Biochemist: Which surface of the target does this minibinder cover?

Structural biologist: The target is a bacterial glyoxalase/bleomycin resistance protein/dioxygenase, and the modelled site spans two helical stretches with nearby strand and loop residues. Every structure and outcome here comes from a prediction model, with nothing measured.

Biochemist: The target sequence is: MNIAMHFEIPVTDMTRAIGFYSRVFGITFERAEIDGNEMALFPLSEGGEGCSGALVRGETYVPSLDGTRIYLAVADIEQVMASALLAGAQRLYPVTRVGDTIRVAEFQDPEGNRIALQETARR

The starting binder, 76 residues long, is: MSESEKKVAEMEALAEKIVEAAREAGLEATSKISAVPVYDPITGERYLPHIVYLTFRDPKTGEYSDAVLGYEEKLN

The two are predicted to dock like this:
């Protein structure tokens, strides 16, 4: 079992954040409020690999380039990176091969977070 | 030919010229072309972003760089 169970991406403008992540990743969010914090939930696939997470707006949720990096799984890292840049993200690390089956990239989202992407080739 | 088809063709032609110029300058260069439909749940609009992602690698240093070209077609 992988130890990560949930991730959270802090946002300051939930409408802007939902628009960005929906366009870039082609996903639909479910809105919620938990313990006074505004949430937009990433889709959760039963039996899928990895974990899901949320966009979160709340007093203690502060976007930053620093700290922990979350690598989001993507099937086509070049397409996702290009979509992100066109939607207003800033490139931080271009699509780069880092192993036989792994490519990574990083962008700063419009909220101010450093977001990483990972594409792993199928076997 | 529709206006969006003309813009996509122009974008693809530009991408080819950029890749050629980069290779002539000694870089490794590739392009990836995609068009993936997107739905915006805030506005209710549907889009077809036509995207070219360009990747360059300097073989002397191993360093990567990139560029992106895009044209967003509304489908509503």
């Amino acid at each position: 079992m992988n130890i990560a169970m949930h991730f959270e991406i802090p946002v300051t403008d939930m409408t802007r954040a939902i628009g960005f992540y929906s366009r870039v990743f082609g996903i639909t969010f479910e809105r919620a409020e938990i313990d006074g914090n505004e949430m937009a939930l990433f889709p959760l696939s039963e039996g899928g690999e990895g974990c899901s997470g949320a966009l979160v707006r709340g007093e203690t949720y502060v976007p930053s380039l620093d700290g922990t990096r979350i690598y989001l799984a993507v099937a086509d890292i070049e397409q996702v990176m290009a979509s992100a840049l066109l939607a207003g993200a800033q490139r931080l690390y271009p699509v780069t091969r880092v192993g036989d089956t792994i490519r990574v990239a990083e962008f700063q989202d419009p909220e101010g977070n450093r977001i990483a992407l990972q594409e792993t080739a199928r076997r | 030919m529709s206006e969006s088809e003309k813009k996509v063709a122009e974008m693809e032609a530009l991408a080819e010229k950029i890749v050629e110029a980069a290779r002539e300058a000694g870089l490794e260069a590739t392009s990836k072309i995609s068009a993936v439909p997107v739905y915006d749940p805030i506005t209710g609009e549907r889009y077809l972003p036509h995207i070219v992602y360009l990747t360059f690698r300097d073989p002397k240093t191993g360093e990567y760089s990139d560029a992106v070209l895009g044209y967003e077609e509304k489908l509503n």

What does Y53L/S65Y do in the first round?

Structural biologist: It ranks worse than the start. The binder loses an aromatic ring on strand 3 and gains one on strand 4. Neither design is placed reliably on the target, so contacts cannot explain the difference. The start remains the running best.

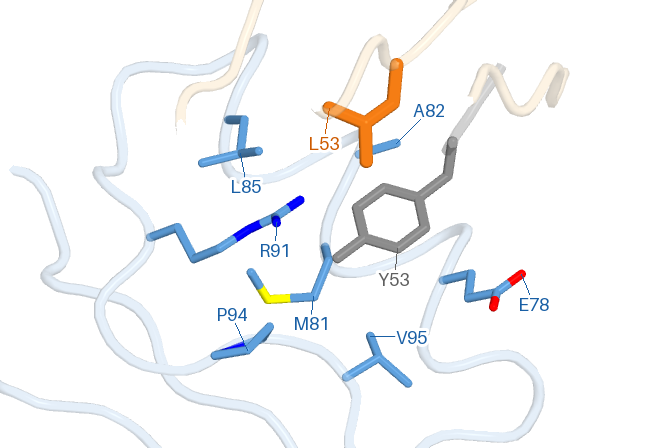
Y53L, with the old side chain in gray, the new in orange, and target residues including Met81, Ala82 and Leu85 in blue. The close-ups each come from a single predicted structure, whose polar contacts are dashed; the description keeps to bonds found in a majority of the models.

Biochemist: And Y39N/Y64F?

Structural biologist: That comes out far ahead in the prediction and becomes the running best. The binder now has a defined placement, with its Phe64, on strand 4, against the target's Arg91 and Pro94. A phenyl ring plausibly suits proline and the hydrocarbon stretch of arginine. Binder Asn39, on strand 2, makes no consistent contact, but either edit could be responsible.

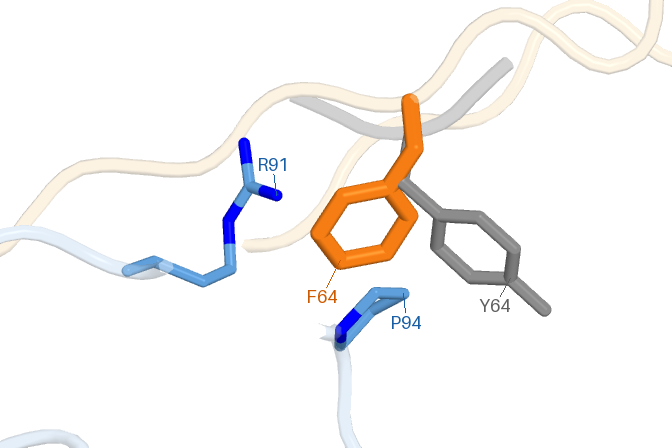
Y64F beside target Arg91 and Pro94, with the old binder laid onto the new pose.

Biochemist: How does P41F/E72Y fare?

Structural biologist: It is predicted to bind worse. In a binder loop, Pro41 touches target Ile18 and Ser22, whereas phenylalanine meets Thr15 and Gly19. On strand 4, replacing Glu72 trades a salt bridge to target Arg23 for contact with Leu86. Binder Tyr47 also loses its hydrogen bond and packing with Arg23, so weaker engagement of that arginine may be the cost.

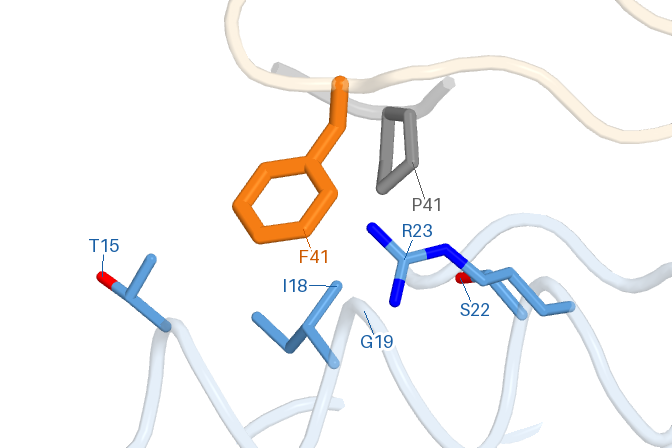
P41F near target Thr15, Ile18, Gly19, Ser22 and Arg23.

Biochemist: What about K32N/I51Y?

Structural biologist: It ranks far worse, and the placement becomes uncertain. Binder Lys32, on strand 1, forms salt bridges with target Asp76 and Glu78, while Ile51, on binder strand 3, rests against target Ala82, Ser83 and Leu86. Asparagine lacks the charge, and tyrosine may be too bulky there.

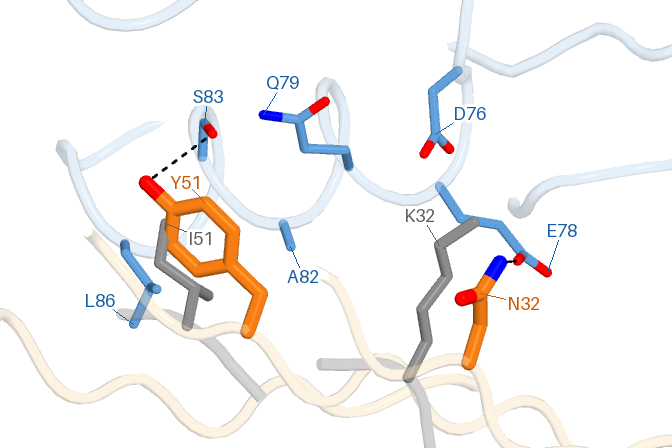
I51Y and K32N with target Asp76, Glu78, Ala82, Ser83 and Leu86.

Biochemist: What happens with F64W/V68I?

Structural biologist: It comes out far behind, with no dependable docking. Both strand 4 side chains grow: Phe64, which lies on target Arg91 and Pro94, and Val68, which meets target Ala82, Leu85 and Leu86. One or both sites may lack spare room.

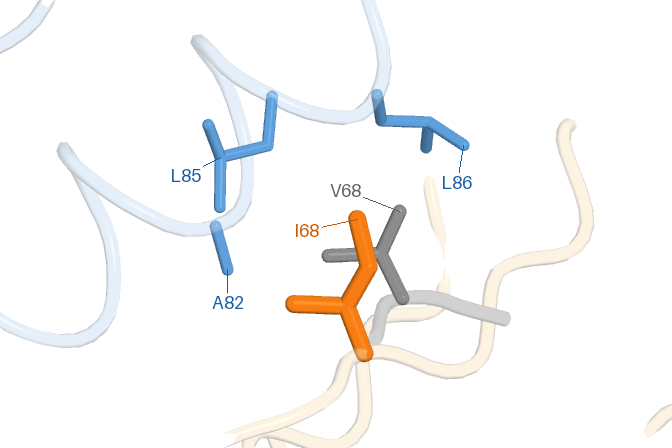
V68I beside target Ala82, Leu85 and Leu86.

Biochemist: And P41H/G70Y?

Structural biologist: This ranks better, and both edits carry forward. Gly70, on binder strand 4, only grazes target Leu86, while tyrosine lies against it, plausibly covering more hydrophobic surface. Binder His41 keeps proline's contact with target Ile18 but not Ser22, and binder Ile51 leaves target Ser83. The new ring is an appealing explanation, though it isn't tested alone.

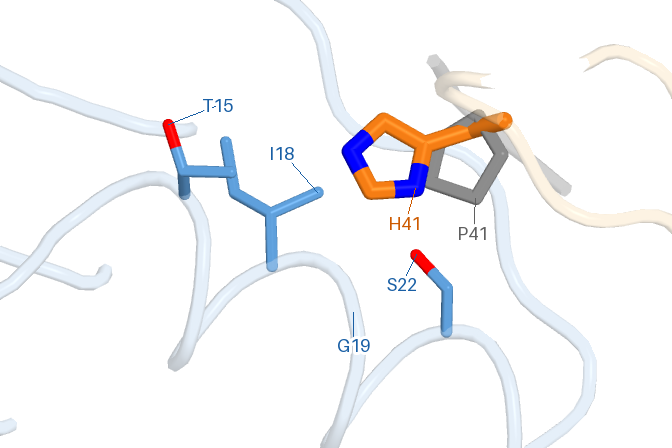
P41H near target Thr15, Ile18, Gly19 and Ser22.

Biochemist: Where does F64W/E72L land?

Structural biologist: Far behind in the prediction, without a trustworthy placement. Leucine cannot keep binder Glu72's salt bridge to target Arg23, and tryptophan again replaces the ring on target Arg91 and Pro94. Both rounds with tryptophan there go badly, which casts suspicion on it without isolating it.

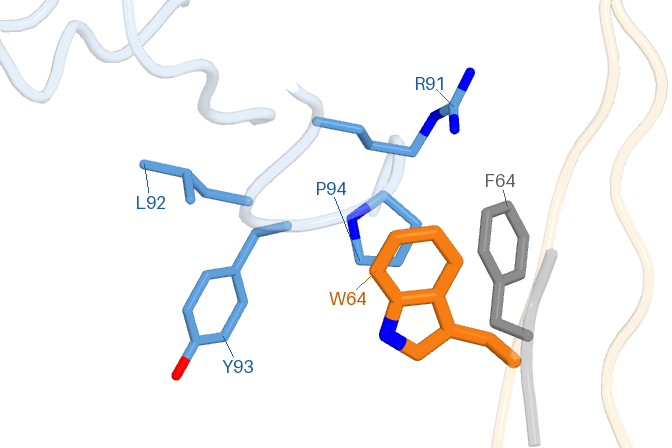
F64W beside target Arg91, Leu92, Tyr93 and Pro94.

Biochemist: What does K32Y/H41L give?

Structural biologist: A design predicted to bind far worse. Binder Tyr32 hydrogen bonds to target Asp76 and touches Asp76, Glu78 and Gln79, but lysine's salt bridges are gone. Binder position 41 moves from target Ile18 to Thr28. The binder's Ser34 and Val36 also leave target Gln79, and its Val38 leaves target Arg23, suggesting a wider shift.

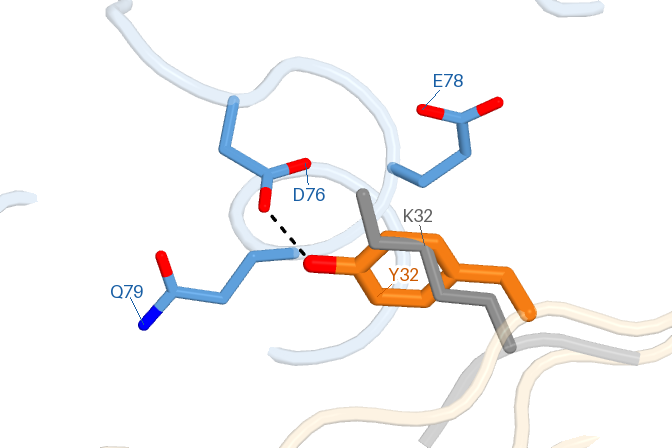
K32Y with target Asp76, Glu78 and Gln79.

Biochemist: And I51Y/F64L?

Structural biologist: That ranks far worse and cannot be placed with confidence. Tyrosine may crowd the spot where binder Ile51 meets target Ala82 and Leu86, while leucine lacks the flat face that binder Phe64 offers target Arg91 and Pro94.

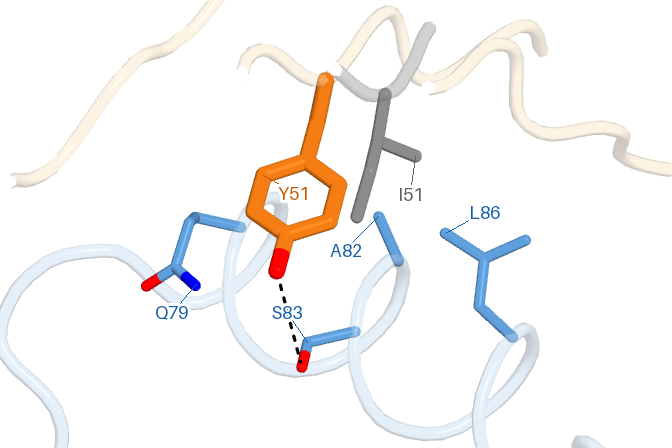
I51Y near target Gln79, Ala82, Ser83 and Leu86.

Biochemist: How about S4D/H41P?

Structural biologist: It comes out ahead and is the new running best. Binder position 4, in helix 1, has no lasting target contact before or after. Restored Pro41 touches target Ser22, where histidine touches Ile18, and target Arg23 switches its salt bridge from binder Glu72 to Asp40. Proline may stiffen the loop and position its neighbour, though an indirect effect of S4D is also possible.

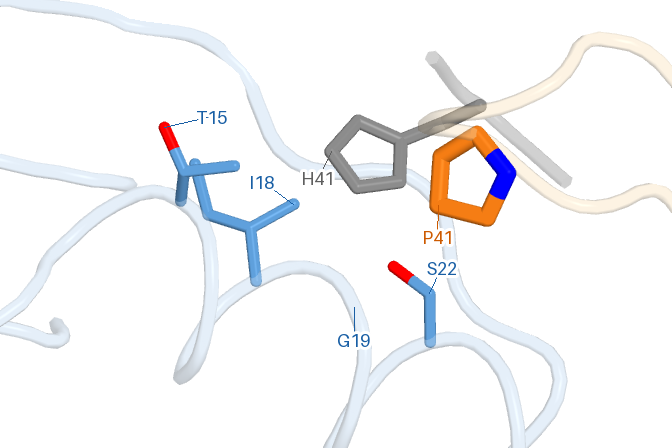
H41P near target Thr15, Ile18, Gly19 and Ser22.

Biochemist: What comes of K32Y/I42V?

Structural biologist: It ranks far worse. Binder Tyr32 again swaps salt bridges for a hydrogen bond to target Asp76 and nearby packing, and loop position 42 shifts from target Thr15 to Arg23. The binder gains a backbone hydrogen bond to target Arg91 and contact with Leu86, but loses contacts with Gln79 and Ala82. A neutral ring seems a poor substitute for charge beside two acids.

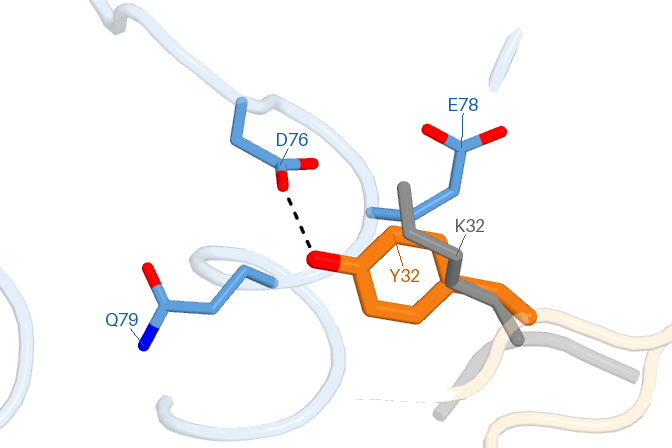
K32Y beside target Asp76, Glu78 and Gln79.

Biochemist: And K32T/Y53V?

Structural biologist: The prediction puts it far behind. Threonine loses lysine's salt bridges and finds no stable partner. On strand 3, binder Tyr53 spans target Met81, Ala82 and Leu85, while valine misses Met81. Contacts with target Thr15, Gln79 and Pro94 disappear elsewhere. Both replacements may simply lack the reach.

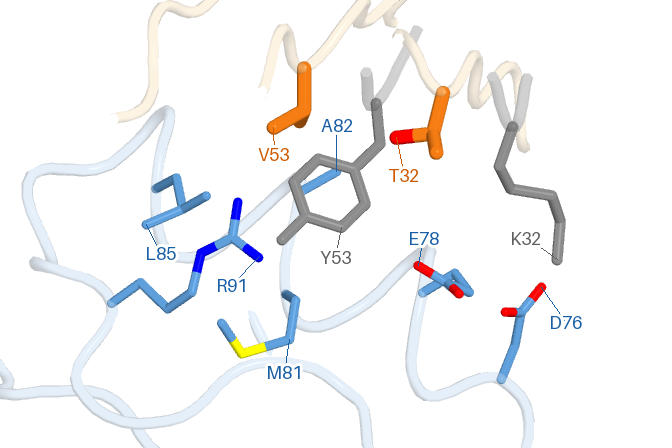
Y53V and K32T with target Asp76, Glu78, Met81, Ala82 and Leu85.

Biochemist: How does D40A/P41V compare?

Structural biologist: It is predicted to bind far worse. Alanine removes the salt bridge from binder Asp40, on strand 2, to target Arg23, and valine meets target Ile18 instead of Ser22. Binder Glu72 and Tyr47 return to Arg23, apparently without making up for the changes.

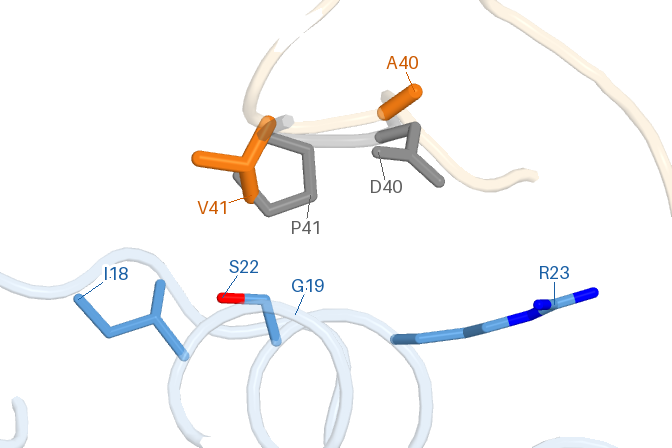
P41V and D40A near target Ile18, Gly19, Ser22 and Arg23.

Biochemist: What about P41F/I51F?

Structural biologist: It comes out far behind. Binder Phe51 adds target Ser83 to isoleucine's Ala82 and Leu86, but position 41 moves from target Ser22 to Thr28. The binder's Asp40 loses its salt bridge, its Ile42 leaves target Thr15, and its Lys32 approaches the like charge of target Arg103. The added bulk may displace the binder.

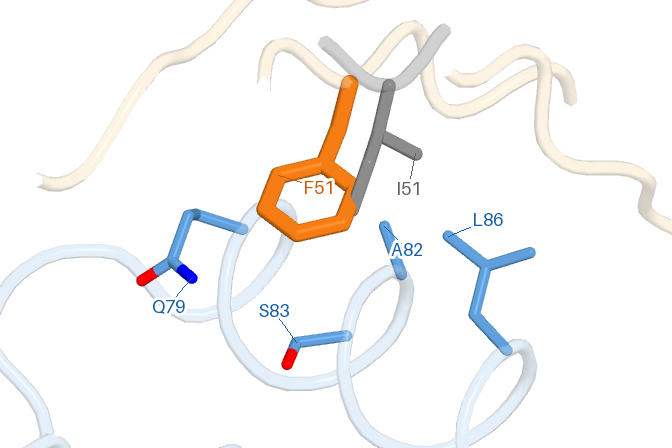
I51F beside target Gln79, Ala82, Ser83 and Leu86.

Biochemist: And V36E/D40T?

Structural biologist: This ranks far worse, with an unresolved placement. Val36, in a binder loop, touches target Gln79, and glutamate there could be repelled by the target's nearby Asp76. Threonine meanwhile removes the charge that pairs with target Arg23.

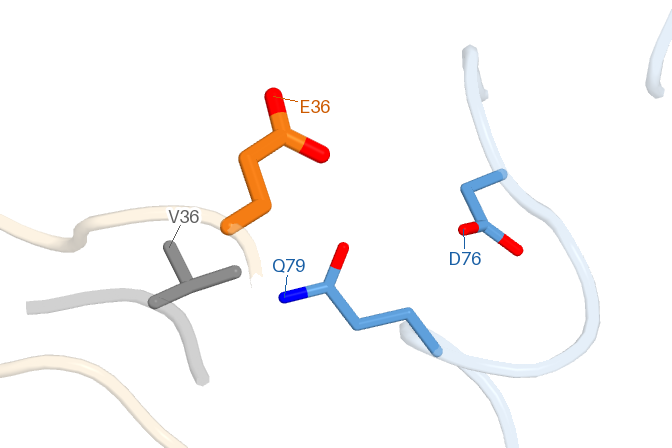
V36E near target Asp76 and Gln79.

Biochemist: What does S34M/Y53I do?

Structural biologist: It falls far behind in the prediction, and the docking is unreliable. Methionine is much longer than Ser34, on binder strand 1, which fits against target Gln79. Isoleucine may also fail to cover target Met81, Ala82 and Leu85 as the tyrosine ring does.

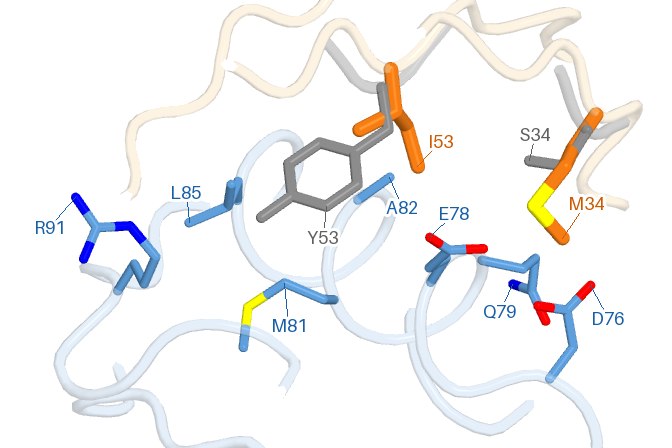
Y53I and S34M near target Gln79, Met81, Ala82 and Leu85, with the variant laid onto the earlier design's pose.

Biochemist: How does S34V/R46K turn out?

Structural biologist: It ranks far worse. Valine keeps serine's contact with target Gln79, and binder position 46, on strand 3, has no consistent partner either way. Binder Phe64 even gains a backbone hydrogen bond to target Arg91, and binder Val68 reaches target Leu86. The contacts don't explain this result.

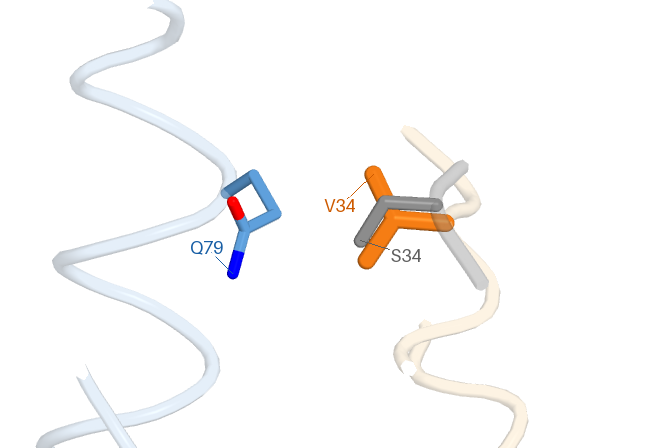
S34V beside target Gln79.

Biochemist: And I42W/V68Q?

Structural biologist: It is predicted to bind far worse and has no clear placement. Tryptophan adds bulk where binder Ile42 meets target Thr15, and glutamine puts a polar amide where binder Val68 meets the nonpolar Ala82 and Leu85 of the target. Either could spoil the fit.

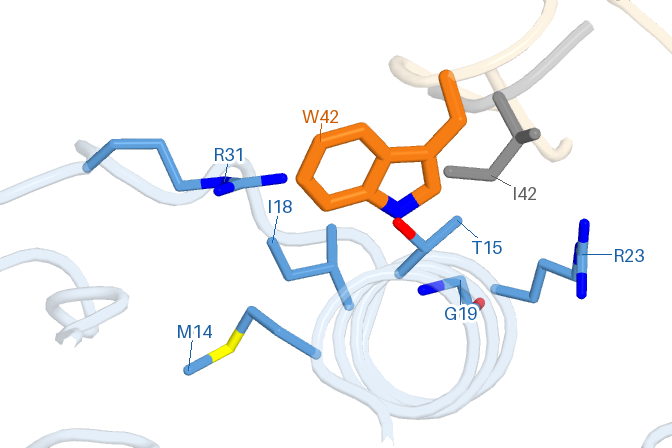
I42W near target Met14, Thr15, Ile18 and Gly19, with the variant laid onto the earlier design's pose.

Biochemist: Which design is best overall?

Structural biologist: The one from round ten, carrying S4D/Y39N/Y64F/G70Y, with its original Pro41 restored. It ranks far better than the start and has a confidently predicted interface.

Its sequence is: MSEDEKKVAEMEALAEKIVEAAREAGLEATSKISAVPVNDPITGERYLPHIVYLTFRDPKTGEFSDAVLYYEEKLN

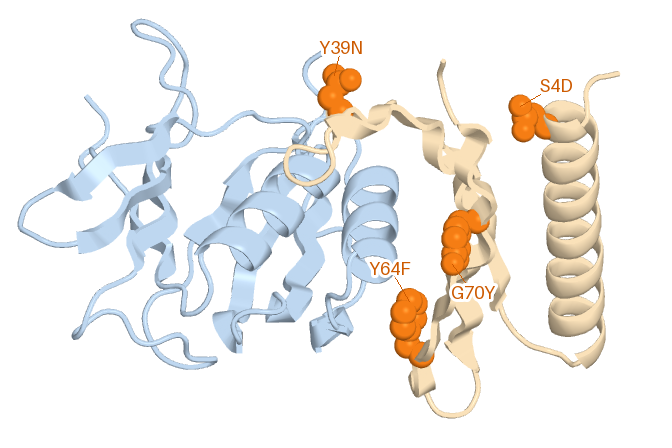
The final complex, with the target pale blue, the binder pale orange and side chains that differ from the start as orange spheres.

Biochemist: So what does this target want from a binder?

Structural biologist: The predictions favor a hydrophobic sheet face over the target's Met81, Ala82, Leu85 and Leu86, supplied by the binder's branched Ile51 and Val68 and aromatic Tyr53 and Tyr70. Beside it, binder Phe64 lies on target Arg91 and Pro94. Complementary charges surround that patch: binder Lys32 with target Asp76 and Glu78, binder Asp40 with target Arg23, and binder Asp66 with target Arg91. Modest side chains complete the interface, with the binder's Ser34 and Val36 on target Gln79, and its Val38, Pro41 and Ile42 on target Arg23, Ser22 and Thr15 respectively.

Because the edits come in pairs, individual preferences remain inferences. Still, the predictions favor avoiding neutral replacements at binder positions 32 and 40, large rings at 42 and 51, smaller aliphatic residues at 53, tryptophan or leucine at 64, and larger or polar replacements for the valines at 36 and 68.